# Designing an antibody Fv against a HicB-like antitoxin

The target is a HicB-like antitoxin domain-containing protein from Bacteria candidate phyla.

Target sequence: MKVLNYNVYLQKAEEGGFIVSAPALPGCSTQGETKEKALAMIKDAIEGYIASLKKHREPIPTDKAEIEKVSVSV

Starting Fv, with each chain numbered sequentially: VH: DVQLVESGGGLVQPGGSRKLSCAASGFTVIDYSMHWVRQAPEMGLEWVAYIYKEENFQYYGDTVKGRFTISRDNPKNTLFLQMTSLRSEDTAMYYCAREGDGEKYGHRTIAYWGQGTSVTVSS VL: NIMLTQSPSSLAVSAGERVTMSCKSTQSLSIFGGRIDLLAWYQQKPGQSPKLLIYWASDRASGVPDRFTGSGSGTDFTLTINSVQPEDLAVYYCHQSKDSSTFGGGTKLEIK

Every structure and binding outcome here is a computational prediction, not a measurement.

## 1. VH Ile30Gly + VH Glu103Tyr

Problem: VH Ile30 has no steady target contact, while VH Glu103 forms a salt bridge with target Lys54. Is this candidate a predicted downgrade from the starting sequence?

Solution: Yes, a downgrade. Tyr103 still lies against Lys54 but cannot pair with its charge, and VH His107 and Arg108 lose their polar bonds to target Asp44. These losses may be responsible, though Gly30 could contribute.

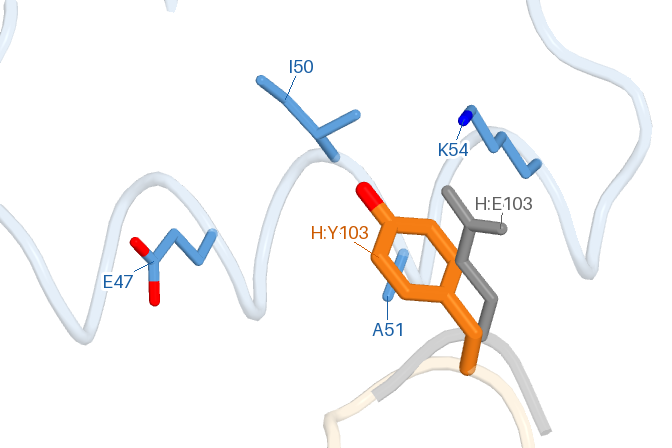
VH Glu103Tyr near target Glu47, Ile50, Ala51 and Lys54, with the old side chain gray, the new one orange and the target blue. Each close-up shows one of several predicted models, with close polar atoms joined by dashes; a bond that most other predictions lack is treated as absent in the text.

## 2. VL Phe32Val + VL Arg35Ile

Problem: VL Phe32 nestles against target Cys28, Ala45, Gly48 and Tyr49, and VL Arg35 reaches Tyr49 and Glu58. Is modelled binding tighter, looser or the same?

Solution: Far looser, with no reliable placement on the target. Removing both an aromatic ring and the charge that pairs with Glu58 probably deprives CDR-L1 of its hold.

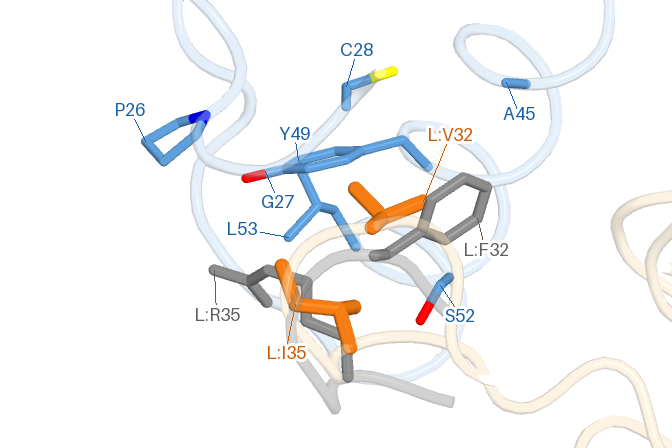
VL Phe32Val + VL Arg35Ile near target Cys28, Ala45 and Tyr49.

## 3. VH Arg108Asn + VL Asp59Pro

Problem: VH Arg108 forms a salt bridge with target Asp44, and VL Asp59 grazes target Lys55 and His56. Is the predicted binder better, worse or equivalent?

Solution: Much worse, and the complex cannot be modelled with confidence. Asparagine gives up the charge, and proline may distort CDR-L2, but their effects cannot be separated.

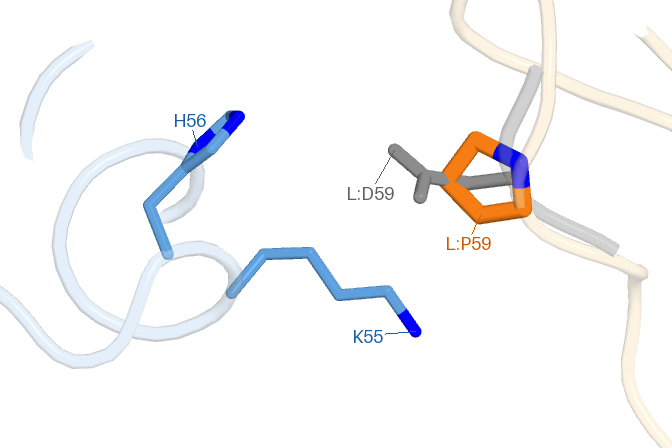
VL Asp59Pro near target Lys55 and His56.

## 4. VH Tyr52Ile + VL Ile36Val

Problem: VH Tyr52 covers target Ala40, Met41 and Asp44, hydrogen-bonding to the Ala40 backbone. VL Ile36 skims target Ser52. What is the predicted effect?

Solution: Neutral, so the parent sequence stays. Ile52 retains the Ala40 and Met41 contacts, and Val36 still skims Ser52. VH Arg108 loses its salt bridge, while VH Gln58 and Tyr59 engage target Lys37. The hydroxyl at VH 52 appears dispensable.

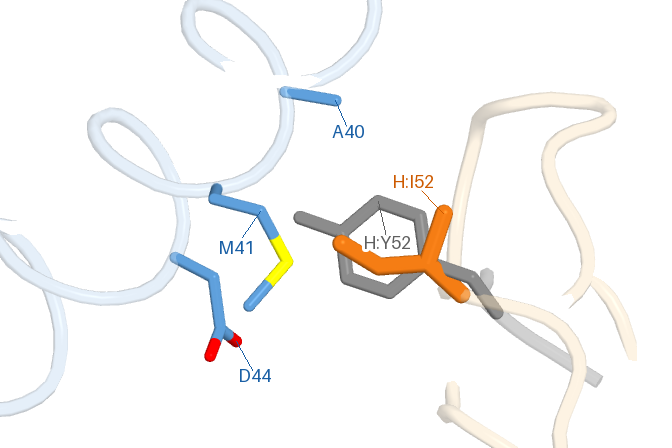
VH Tyr52Ile beside target Ala40, Met41 and Asp44.

## 5. VL Gly33Gln

Problem: VL Gly33 only brushes target Gly27. True or false: glutamine here raises predicted affinity.

Solution: True, and this becomes the parent sequence. Gln33 rests on target Pro26, while VL Arg35 gains contacts with target Leu53 and His56, including a backbone hydrogen bond. The side chain probably helps by reaching a target loop that glycine cannot, and may also steady CDR-L1.

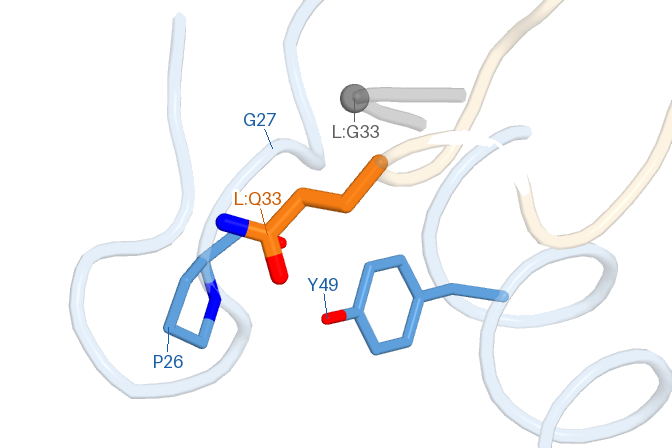
VL Gly33Gln near target Pro26, Gly27 and Tyr49.

## 6. VL Ile36Thr

Problem: VL Ile36 makes only glancing contact with target Ser52. Should threonine be considered a predicted downgrade?

Solution: Yes, a large one. Thr36 hydrogen-bonds to Ser52, but VL Phe32 slips off target Cys28 and Ala45 toward that serine. Since the similarly sized valine was tolerated in candidate 4, polarity is the likelier culprit, perhaps drawing the loop out of position.

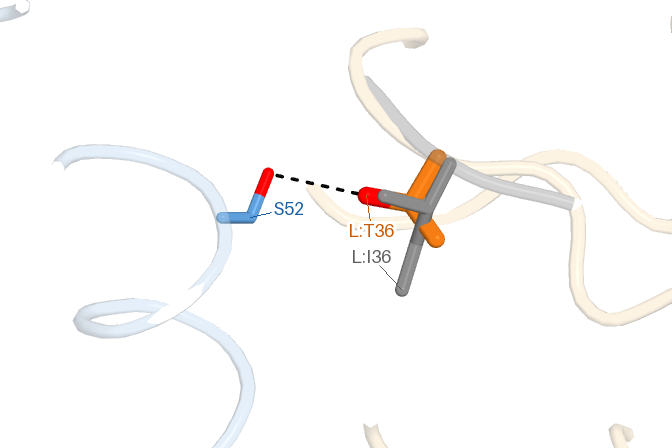
VL Ile36Thr beside target Ser52.

## 7. VH Tyr52Met + VH His107Tyr

Problem: VH Tyr52 lies over target Ala40, Met41 and Asp44. VH His107 hydrogen-bonds to Asp44 and touches target Gly48. What is the verdict on modelled binding: tighter, looser or the same?

Solution: Tighter, and both substitutions carry forward. Met52 covers the same residues as before, and Tyr107 spreads across target Asp44, Ala45 and Gly48. Both positions lose hydrogen bonds, suggesting that a close fit to this helix matters more, though neither substitution can take sole credit.

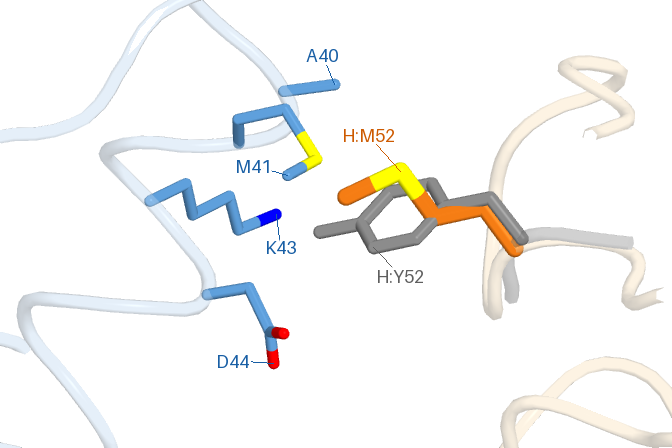
VH Tyr52Met near target Ala40, Met41, Lys43 and Asp44.

## 8. VH Phe57Ser + VH Tyr107Leu

Problem: VH Phe57 leans on target Glu36, Lys37 and Ala40, and VH Tyr107 on Asp44, Ala45 and Gly48. Do these substitutions give a better, worse or equivalent predicted binder?

Solution: Worse. Ser57 scarcely reaches its neighbours, Leu107 misses Ala45, and VH Lys53 loses its salt bridge to Asp44. The smaller side chains probably leave too much of the helix uncovered.

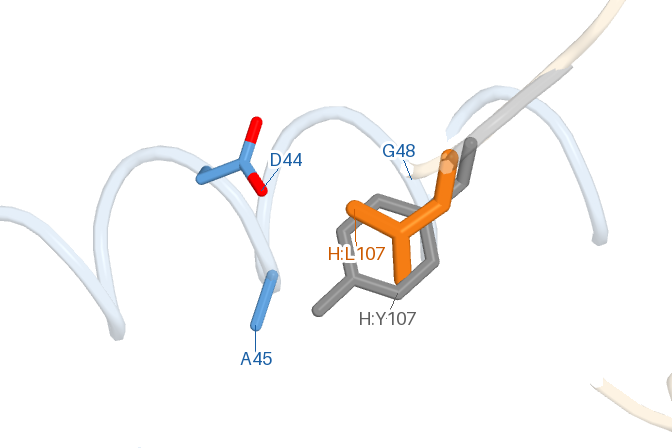
VH Tyr107Leu beside target Asp44, Ala45 and Gly48.

## 9. VL Phe32Leu

Problem: The ring of VL Phe32 sits among target Cys28, Ala45, Gly48 and Tyr49. What is leucine's predicted effect on binding?

Solution: Strongly negative. Leu32 keeps Cys28 and Tyr49 but loses Ala45 and Gly48. VL Gln33 also leaves target Pro26, and VL Arg35 loses hydrogen bonds to target Tyr49 and His56. Hydrophobicity alone seems insufficient: a flat ring probably fills the space over the small helix residues and positions the loop.

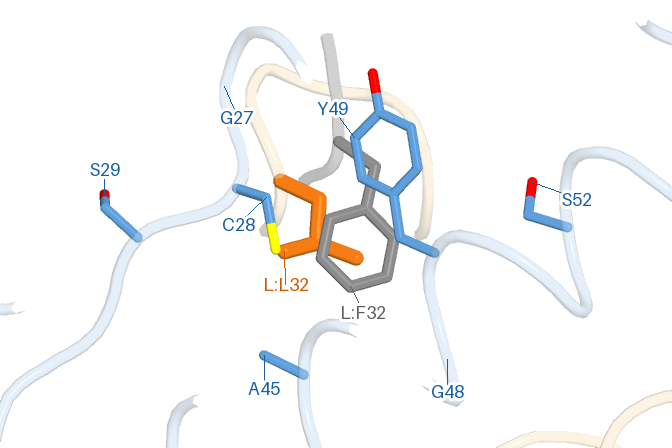
VL Phe32Leu among target Cys28, Ala45, Gly48 and Tyr49.

## 10. VH Ser33His + VL Ser58Asp

Problem: VH Ser33 makes no lasting target contact, and VL Ser58 just reaches target Lys55. True or false: this pair boosts predicted affinity.

Solution: True, and the pair joins the parent sequence. His33 presses against and hydrogen-bonds to target Asp44, while Asp58 forms a salt bridge with Lys55. VH Lys53 lets go of Asp44, but supplying partners for these charged target residues apparently outweighs that loss.

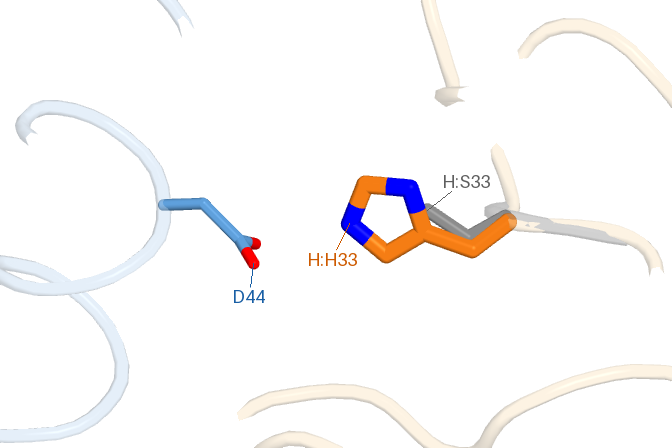
VH Ser33His beside target Asp44.

## 11. VH Tyr50Phe + VH Tyr107Trp

Problem: VH Tyr50 grazes target Met41, and VH Tyr107 covers target Asp44, Ala45 and Gly48. Is this candidate a predicted downgrade?

Solution: No, essentially a lateral move, and it is not kept. Phe50 has no steady contact, while Trp107 preserves the coverage and hydrogen-bonds to Asp44. VH Arg108 regains its salt bridge, but VL Phe32 loses Ala45, so gains and losses may cancel.

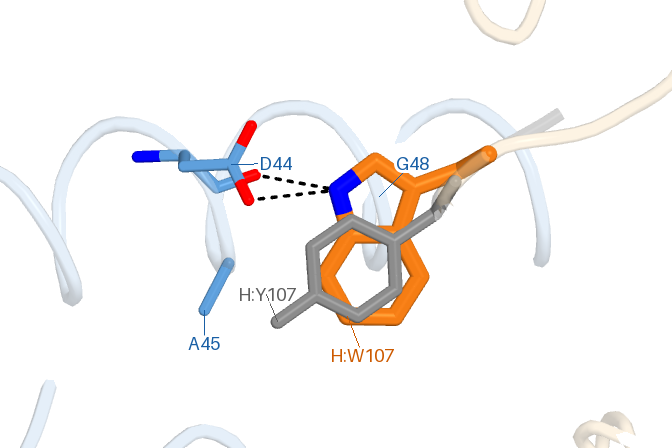
VH Tyr107Trp beside target Asp44, Ala45 and Gly48.

## 12. VL Phe32Ile + VL Asp58Asn

Problem: VL Phe32 spans target Cys28, Ala45, Gly48 and Tyr49, and VL Asp58 pairs with target Lys55. Should we expect tighter, looser or unchanged binding?

Solution: Far looser in the prediction. Ile32 touches only Tyr49, neutral Asn58 releases Lys55, and VL Arg35 loses much of its grip. The resemblance to candidate 9 points to the missing ring, although the lost charge may add to the damage.

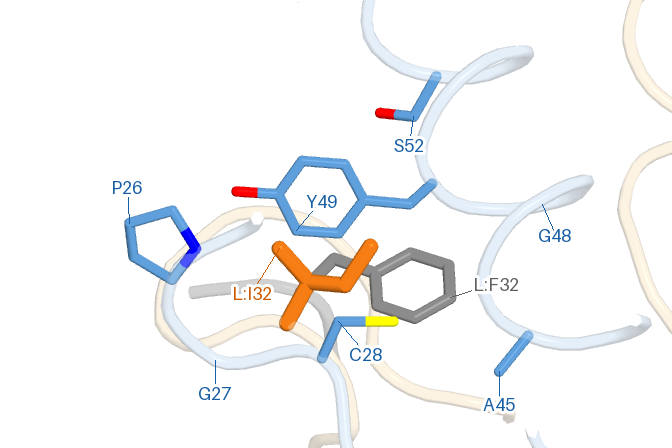
VL Phe32Ile near target Cys28, Ala45, Gly48 and Tyr49.

## 13. VH Glu55Asp + VL Phe32Tyr

Problem: VH Glu55 lightly touches target Ala40, and VL Phe32 occupies its site between target Cys28 and the helix. Is the modelled binder better, worse or equivalent?

Solution: Worse. Asp55 remains peripheral, while Tyr32 keeps Cys28, Gly48 and Tyr49 and trades packing on Ala45 for a hydrogen bond to its backbone. The contacts do not clearly explain the decline. Burying a hydroxyl may be costly, but Asp55 cannot be excluded.

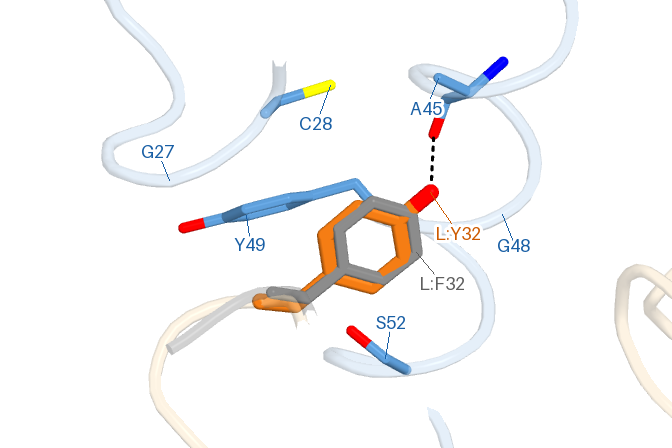
VL Phe32Tyr among target Cys28, Ala45, Gly48 and Tyr49.

## 14. VL Gln33Gly + VL Asp58Ser

Problem: VL Gln33 rests on target Pro26, and VL Asp58 forms a salt bridge with target Lys55. How does restoring the starting residues affect predicted binding?

Solution: Negatively. Gly33 merely brushes target Gly27, and Ser58 has no steady contact. This fits the earlier gains from candidates 5 and 10, without showing how much each position contributes.

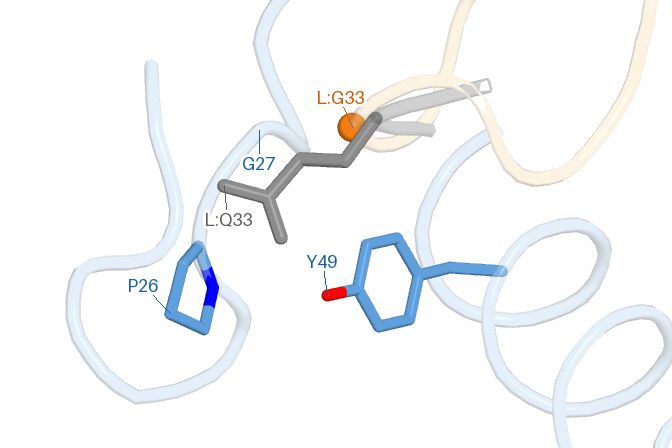
VL Gln33Gly near target Pro26, Gly27 and Tyr49.

## 15. VH Tyr50Gln

Problem: VH Tyr50 is only just within reach of target Met41. True or false: glutamine increases predicted affinity.

Solution: False; it stays about level, and the parent sequence stands. Gln50 makes no steady target contact. Together with Phe50 in candidate 11, this suggests that the position contributes little.

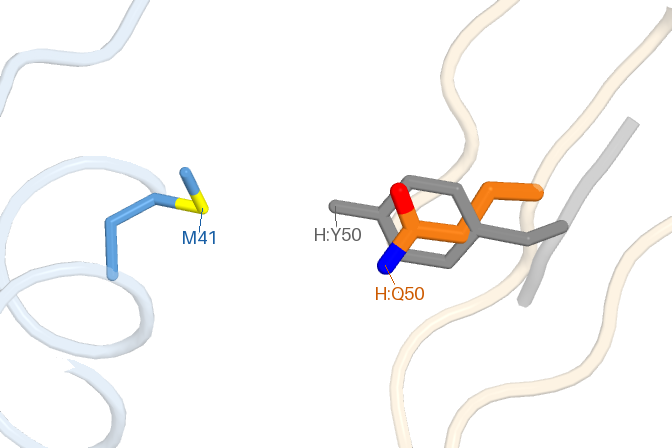
VH Tyr50Gln near target Met41.

## 16. VH Gln58Glu + VH Tyr107Gly

Problem: VH Gln58 skims target Lys37, and VH Tyr107 lies along target Asp44, Ala45 and Gly48. Does this pair count as a predicted downgrade?

Solution: Yes. Glu58 forms no salt bridge with Lys37, and Gly107 loses steady contact with the helix. Removing the ring is the likelier cause, as a nearby opposite charge offers little without actually pairing.

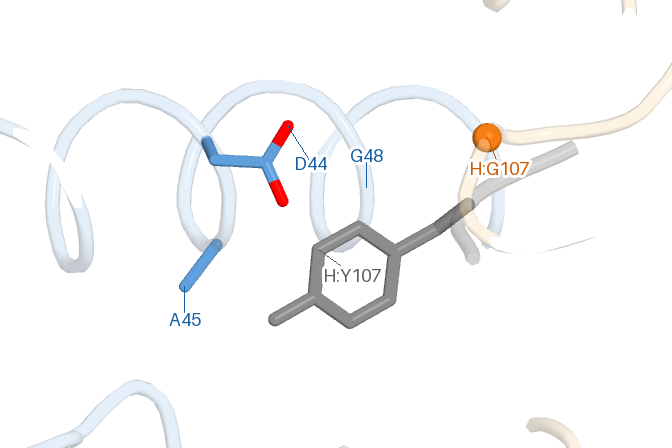
VH Tyr107Gly near target Asp44, Ala45 and Gly48.

## 17. VH Tyr107Trp

Problem: VH Tyr107 covers target Asp44, Ala45 and Gly48. With tryptophan as the only substitution, is modelled binding tighter, looser or the same?

Solution: About the same, so tyrosine stays. Trp107 hydrogen-bonds to the side chain and backbone of Asp44, and VH Arg108 pairs with that residue. However, VH His33 stops packing on Asp44 and VL Phe32 loses Ala45. The larger ring may crowd its neighbours enough to offset its gains.

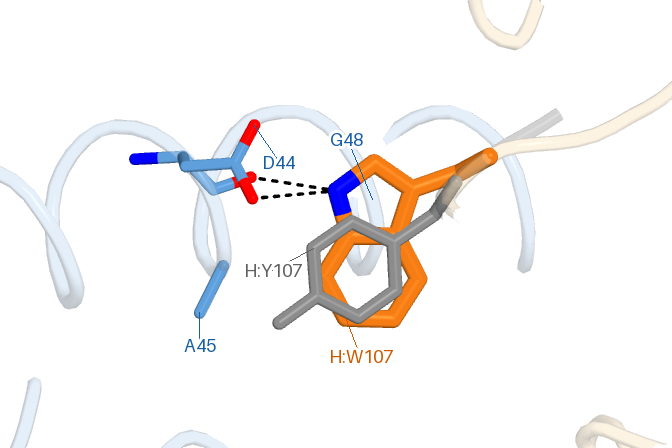
VH Tyr107Trp against target Asp44, Ala45 and Gly48.

## The final design

The best design is candidate 10, which carries VH Ser33His + VH Tyr52Met + VH His107Tyr + VL Gly33Gln + VL Ser58Asp. It is predicted to bind far better than the starting Fv, with a confidently modelled interface.

Final sequence: VH: DVQLVESGGGLVQPGGSRKLSCAASGFTVIDYHMHWVRQAPEMGLEWVAYIMKEENFQYYGDTVKGRFTISRDNPKNTLFLQMTSLRSEDTAMYYCAREGDGEKYGYRTIAYWGQGTSVTVSS VL: NIMLTQSPSSLAVSAGERVTMSCKSTQSLSIFQGRIDLLAWYQQKPGQSPKLLIYWADDRASGVPDRFTGSGSGTDFTLTINSVQPEDLAVYYCHQSKDSSTFGGGTKLEIK

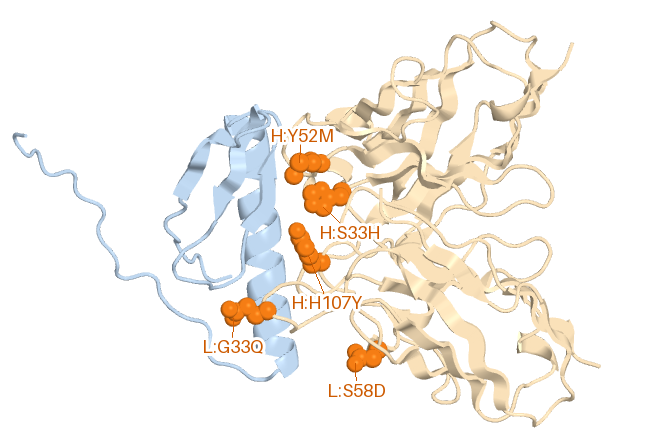
The whole final complex, with the target pale blue, the binder pale orange and the side chains that differ from the start as orange spheres.

## What this target wants

The predictions favor broad side chains lying along the target helix from Glu36 to His56. The clearest preference is phenylalanine at VL 32, between target Cys28, Ala45, Gly48 and Tyr49. Tyrosine or tryptophan suits VH 107 over target Asp44 to Gly48. VH Met52 and Phe57 cover the stretch around target Ala40, and VL Trp56 covers Ala51, Ser52 and Lys55.

Around this core, the favored design supplies matching partners: VH His33 for target Asp44, VH Lys53 for Glu47, VH Glu54 for Lys43, VH Glu103 for Lys54, VL Asp58 and Asp59 for Lys55, and VL Arg35 for Glu58. Several of these pairings were never tested alone. Glutamine at VL 33 usefully extends the interface to target Pro26, while VH 50 appears tolerant.

The predictions argue against aliphatic residues at VL 32 and threonine at VL 36. Less certainly, they disfavor tyrosine at VL 32, smaller side chains at VH 57 and 107, and the combination of VH Asn108 with VL Pro59. Above all, they discourage gaining a hydrogen bond at the expense of the aromatic packing.